The binder covered a patch of the DUF98 domain-containing protein from Planctomycetota bacterium where the end of a helix, two glycine-rich loops and the adjoining strands meet. All structures and outcomes here were computed by structure prediction, and none was tested in the laboratory.

Target sequence: MGPENSNRVELARLLGDFPGEPALGETWLQPGDLPEPANTLLVHHHHMTVTLEAHYGGPVVLLALARRLEGQTYSRKLLLKDSGSGKVILFGIVRIHLDLVTDQVRELIMEEKIPLGRLLIDQGVLRRVERTALLSYPIRQVDRERFQVGNEIHDGTPIYGRLAMLYCDGKPAIELLEVVRPVAPTGGER

Starting binder, a minibinder of 86 residues: NRAREAAARLMEEAREVYERVHRLREEGGASPELLETNDAWRELYREMFQRVRRGESLEELEEIERELRALRRRLRELVEEDEAAA

Folding the sequences together gives this model.
Amino acid sequence: MGPENSNRVELARLLGDFPGEPALGETWLQPGDLPEPANTLLVHHHHMTVTLEAHYGGPVVLLALARRLEGQTYSRKLLLKDSGSGKVILFGIVRIHLDLVTDQVRELIMEEKIPLGRLLIDQGVLRRVERTALLSYPIRQVDRERFQVGNEIHDGTPIYGRLAMLYCDGKPAIELLEVVRPVAPTGGER
Amino acid sequence: NRAREAAARLMEEAREVYERVHRLREEGGASPELLETNDAWRELYREMFQRVRRGESLEELEEIERELRALRRRLRELVEEDEAAA
Repeated sequence: MGPENSNRVELARLLGDFPGEPALGETWLQPGDLPEPANTLLVHHHHMTVTLEAHYGGPVVLLALARRLEGQTYSRKLLLKDSGSGKVILFGIVRIHLDLVTDQVRELIMEEKIPLGRLLIDQGVLRRVERTALLSYPIRQVDRERFQVGNEIHDGTPIYGRLAMLYCDGKPAIELLEVVRPVAPTGGER
Repeated sequence: NRAREAAARLMEEAREVYERVHRLREEGGASPELLETNDAWRELYREMFQRVRRGESLEELEEIERELRALRRRLRELVEEDEAAA
């Protein structure tokens, strides 16, 4: 199975945790394919929270949209807001394997008060982030509603995201879809 | 990377004050001076992190680090004033 098929399966798994989450219509990208700021925000192997805080200049605020617990798998659909401007800057779906983290980390995850990257740092978890894929898809009405964007973002404007795996103490504990706030094109060759 | 850790520490130190600024803004209780001071901290932090990305050392960043801490202290004072007025 090729890399795009593997990525497609992983994306479907993340979306499938939330019945009613629409398919994206994704195109898989390489690291040279993303405009700014999506390139800076997505093309790296670091925690998204740290990257977002560096880019926007303020702490992010977590807003949980939905959760699901099935066996040892905890899934969360969420937004991150830039506290400085109040803008929604990320939409995320996470899939957490609770049997691969400690009881204390599990309890903190379930409280849903602290961004995941912060929580893991505070608890001294050895962490490695692996960006496993980059994608785009044409913006849809649900994305406009999530990001609270208007007509400055035209129909069909690409929105950008990534798949990532967060290893906790060497174990692949957390699967991530991370989609960043769309921006109007700055112009340039069409 | 010691400079990236210093930048992360500055953000962590500011988190509590920022959560209160965010709440005041949503409730309509944030004064103009609070918002201006918040914007100043945001822009200075972005500048610091750009310098971190360019490879500046802790020594080169000492002054901007002090400035960020001073702005955070001022933000806390303004937050307390605005909360008391609400």

On the target, the patch ran from helical E53–Y56 into the G57–P59 loop, with the D82–G86 stretch and R118 alongside. The binder met it with its first and second helices. Each variant was compared with the parent sequence, meaning the best design up to that point.

## R42F

Binder R42, on the second helix, hydrogen-bonded to the backbone of target Y56, lay against G57 and G84, and formed a salt bridge with D82. Incorporating R42F was predicted to reduce affinity sharply. The variant could not be placed reliably on the target, probably because a phenyl ring supplies neither the charge nor the hydrogen bond.

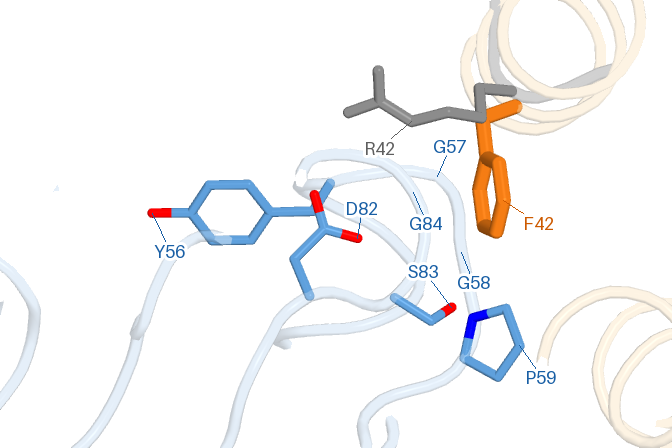
R42F laid onto the parent's pose near target Y56, G57, D82 and G84, with the old side chain gray, the new one orange and target residues blue. Here and below, any dashes link polar atoms that lie close in one sampled model; the text goes by what most predictions agree on, which may be fewer bonds.

## F49Y

Binder F49, on the second helix, rested on target A54. The computed binding call for F49Y was essentially no change, so the substitution was not kept. Tyrosine still rested on A54, suggesting that the ring did the work and the hydroxyl added little.

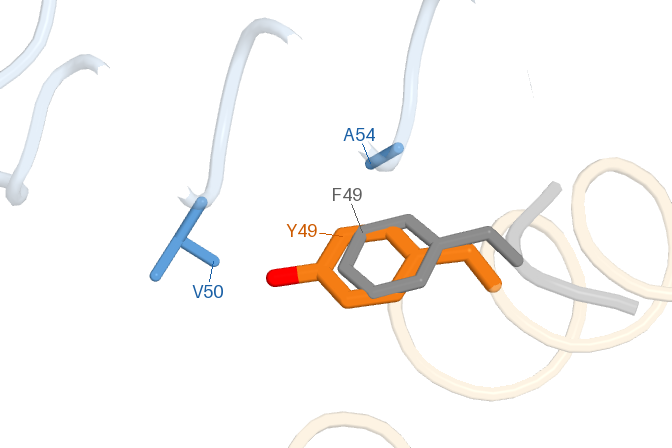
F49Y beside target V50 and A54.

## M11Q

Binder M11, on the first helix, lay across target E53, G58 and P59. M11Q likely made a much looser binder than the parent sequence, according to the prediction. No dependable binding arrangement emerged. Glutamine is similar in length, so its polarity was the probable problem against a glycine and a proline ring.

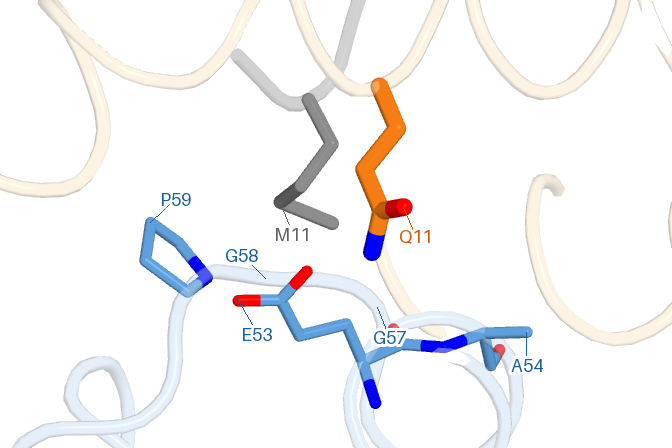
M11Q near target E53, G58 and P59.

## R53Y

Binder R53, on the second helix, only grazed target T40 and A54. Incorporating R53Y was predicted to reduce affinity. The variant's position on the target was uncertain, and arginine's slight contacts did not explain the loss.

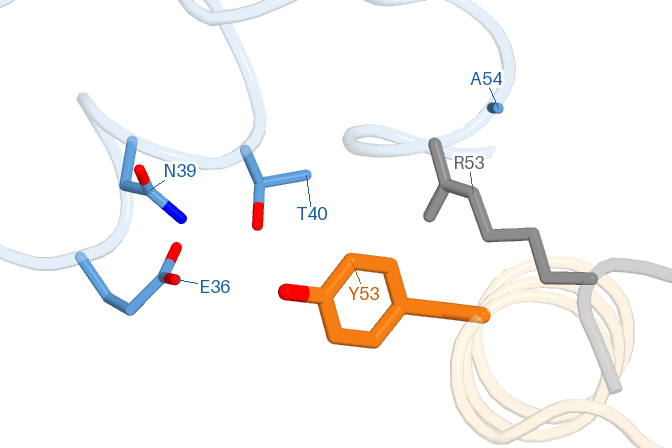
R53Y near target T40 and A54.

## R25Q

Binder R25, on the first helix, hydrogen-bonded to the backbone of target G84. The predicted binding call for R25Q was about no change, and the parent sequence stayed. Glutamine made the same bond, which suggested that a flexible polar side chain sufficed without a positive charge.

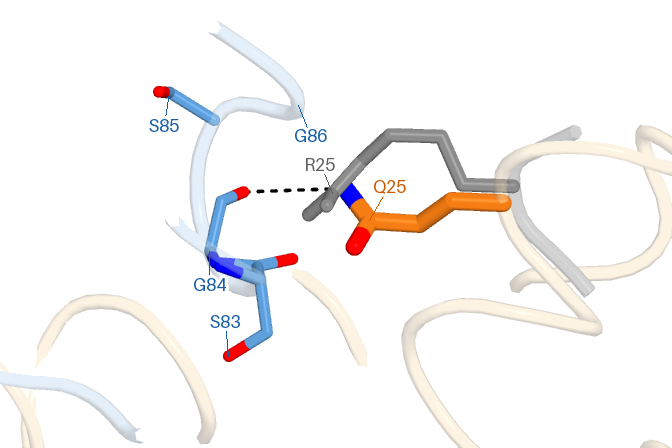
R25Q beside the target's S83–G86 loop.

## R42E

R42E put an acid in place of the binder arginine that linked target D82 and the Y56 backbone. The variant was modelled as a far looser binder than the parent sequence. It had no trustworthy pose. Glutamate would be expected to repel D82 and could not donate a hydrogen bond to a backbone carbonyl.

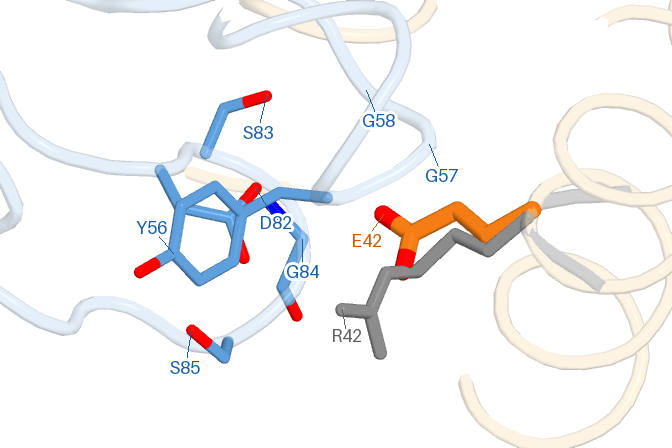
R42E laid onto the parent's pose near target Y56, G57, D82 and G84.

## R46S

Binder R46, on the second helix, hydrogen-bonded to the backbone of target H55 and stretched along H55, Y56 and G57. Incorporating R46S lowered the predicted affinity. The resulting complex was too uncertain to read, but serine was probably too short to reach the backbone or cover that helix end.

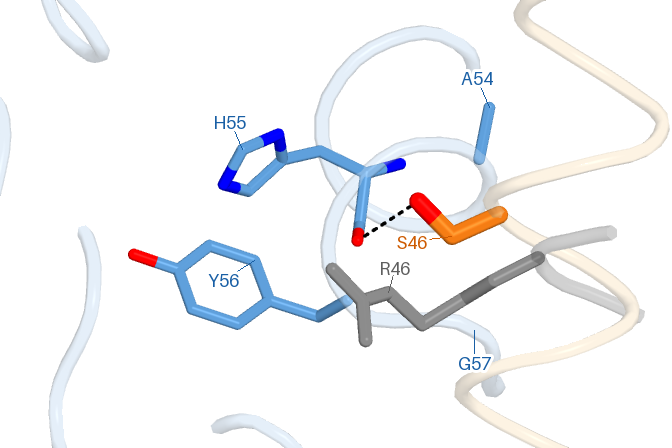
R46S beside target H55, Y56 and G57.

## R25W

R25W replaced the binder arginine that hydrogen-bonded to the target G84 backbone. The computed binding call was a loss. The variant did not settle convincingly on the target. Since glutamine had been tolerated, the bulk and rigidity of tryptophan were likelier causes than the missing charge.

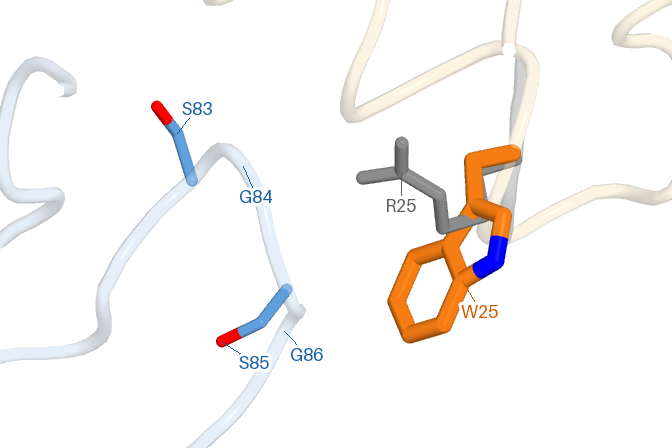
R25W laid onto the parent's pose beside the target's S83–G86 loop.

## N38Q

Binder N38, on the second helix, made only glancing contact with target G84. N38Q was predicted to give a tighter binder and became the parent sequence. Glutamine also just brushed G84, while binder R42 gained side-on contact with target Y56. The longer amide may have helped seat that arginine a helical turn away, though the contacts offered little direct explanation.

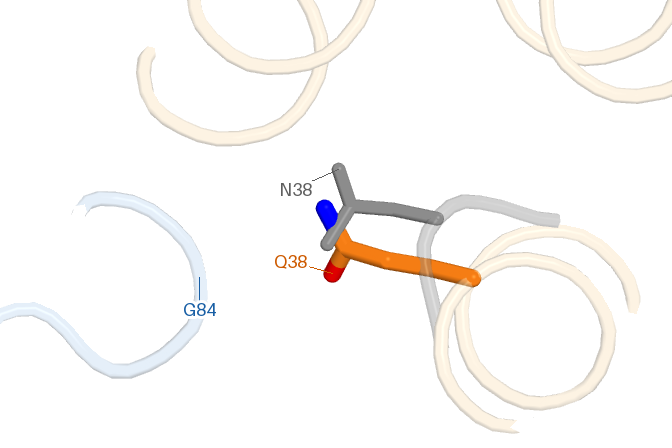
N38Q near target G84.

## M11E

M11E introduced a charge where the binder's methionine lay over target E53, G58 and P59. Incorporating it was predicted to cut affinity severely. No reliable complex was obtained. As with glutamine, a polar tip probably suited this surface poorly, and repulsion from E53 may have added to the cost.

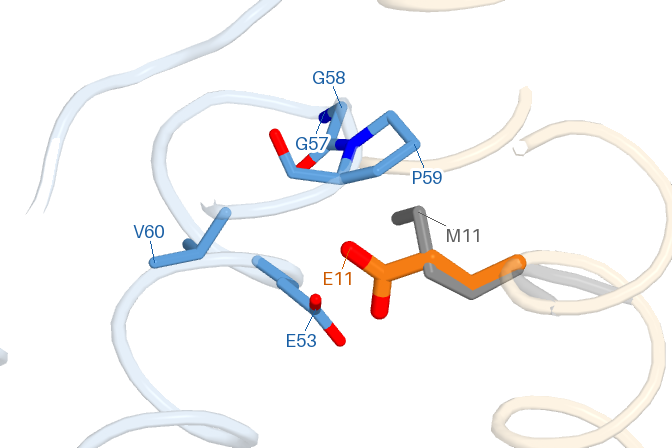
M11E laid onto the parent's pose near target E53, G58 and P59.

## F49L

In the current parent sequence, binder F49 touched both V50 and A54 of the target. The modelled binding call for F49L was a large loss. Leucine retained A54 but not V50, and the binder's first helix rearranged its contacts: R4 left target H46, Y18 traded G58 and its G57 backbone hydrogen bond for S83, and H22 met V61 and K81. Given that tyrosine had been tolerated, this site seemed to need the breadth of an aromatic ring.

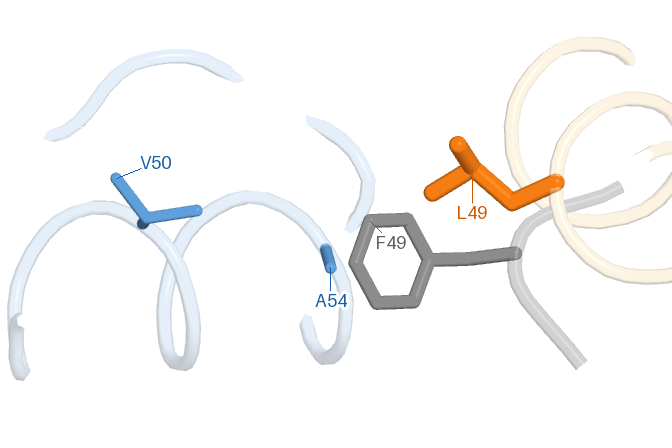
F49L beside target V50 and A54.

## H22L

Binder H22, on the first helix, only skimmed target S83. H22L was predicted to bind far more tightly and was carried forward with N38Q. Leucine lightly touched target V61, S83 and G86. Binder E26 gained a salt bridge with target K81, and binder Y18 moved onto S83, giving up G58 and its hydrogen bond to G57. Binder R4 also left target H46.

Leucine favors helices and may have fitted better beside V61, letting the helix approach K81. The shifts at Y18 and R4 had also accompanied F49L, so they alone could not account for the gain.

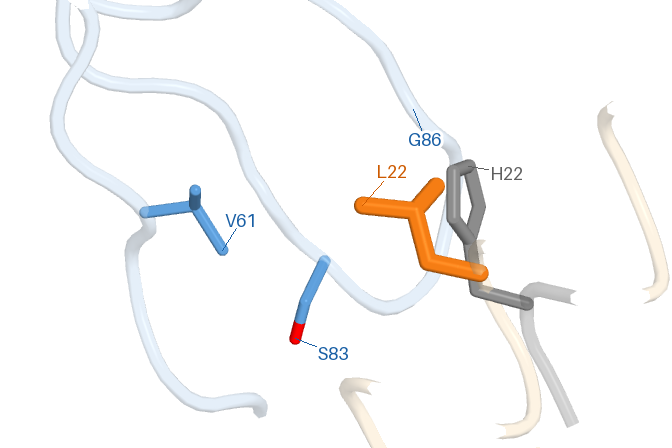
H22L near target V61, S83 and G86.

## R42K

Binder R42 still engaged target Y56, G57, D82 and G84 when R42K was tried. Incorporating it reduced the computed affinity. Lysine kept contact with G57 alone, losing the backbone hydrogen bond and the D82 salt bridge. Binder Y18 returned to target G57 and G58, while binder E26 lost K81 and binder R46 lost Y56. Charge alone was evidently insufficient, and all the substitutions here pointed to arginine's broad guanidinium group, which can hold several partners at once.

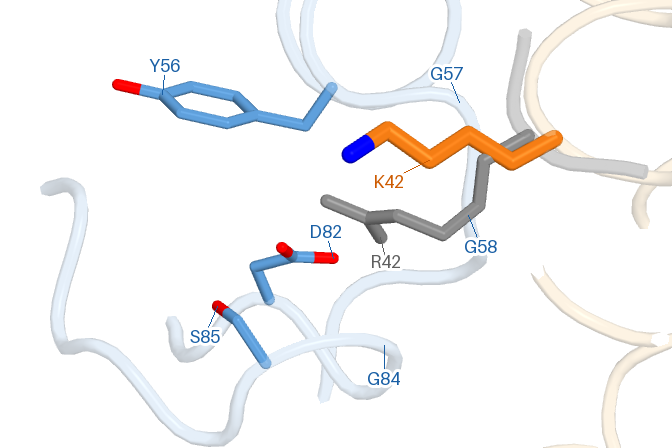
R42K near target Y56, G57, D82 and G84.

## Y18F

Binder Y18, on the first helix, lay against target P59, S83 and G84. The predicted binding call for Y18F was a gain, and it joined the parent sequence. Phenylalanine kept those contacts and added G58. The tyrosine had lost its G57 hydrogen bond with H22L, so removing the hydroxyl plausibly let the ring sit closer between the loops.

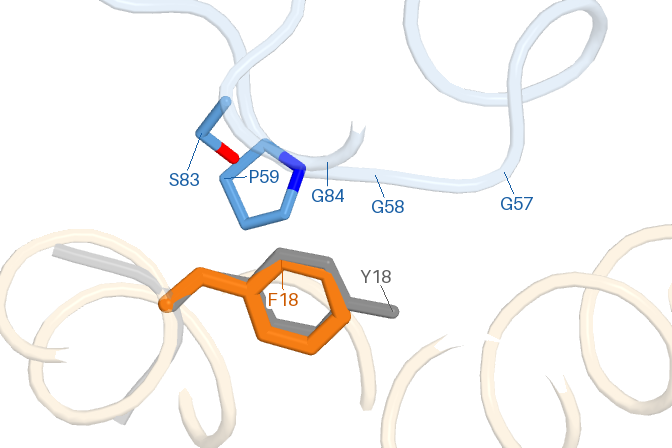
Y18F among target G58, P59, S83 and G84.

## R15P

Binder R15, on the first helix, formed a salt bridge with target E53, lay against P59 and hydrogen-bonded to the V60 backbone, though it sat near the like-charged R118. R15P likely made a far looser binder, by the prediction. Its placement was unreliable. Proline removes those polar interactions and tends to break helices, and this variant could not separate the two effects.

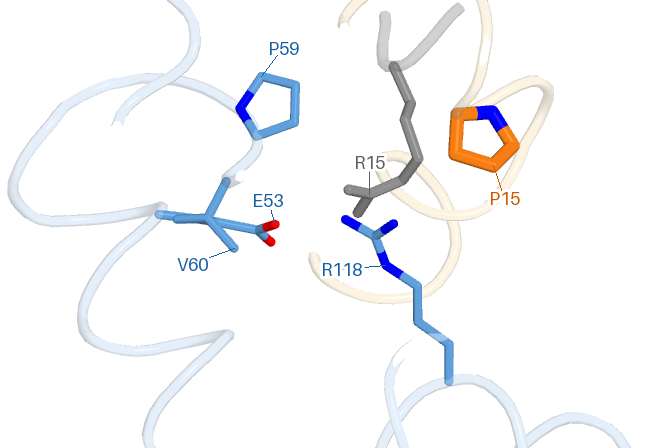
R15P near target E53, P59, V60 and R118.

## The resulting design

The best design carried Y18F+H22L+N38Q. It was predicted to bind far better than the starting binder, with a confidently modelled interface.

Final sequence: NRAREAAARLMEEAREVFERVLRLREEGGASPELLETQDAWRELYREMFQRVRRGESLEELEEIERELRALRRRLRELVEEDEAAA

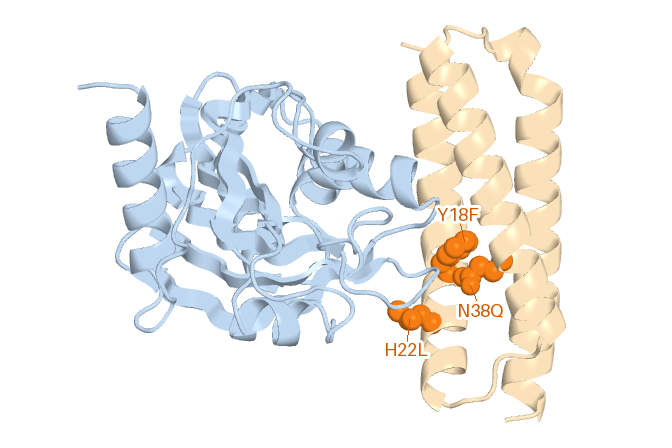
The whole final complex, with the target pale blue, the binder pale orange and the side chains that differ from the start as orange spheres.

## What the target favored

The predictions favored nonpolar side chains along the binder's first helix: methionine at 11 over target G58 and P59, phenylalanine at 18 between the loops, and leucine at 22 beside S83. On the second helix they favored an aromatic ring at 49 over target A54, and glutamine over asparagine at 38.

Around these, they favored long polar side chains reaching the target's backbone and acids: binder R42 for Y56 and D82, R46 for H55, R15 for E53 and V60, and arginine or glutamine at 25 for G84. Binder E12 and E26 paired with target R118 and K81, although neither was varied.

The substitutions to avoid, on these predictions, were polar residues at binder position 11, proline at 15, tryptophan at 25, serine at 46, leucine at 49, tyrosine at 53, and any tested replacement of R42, even lysine.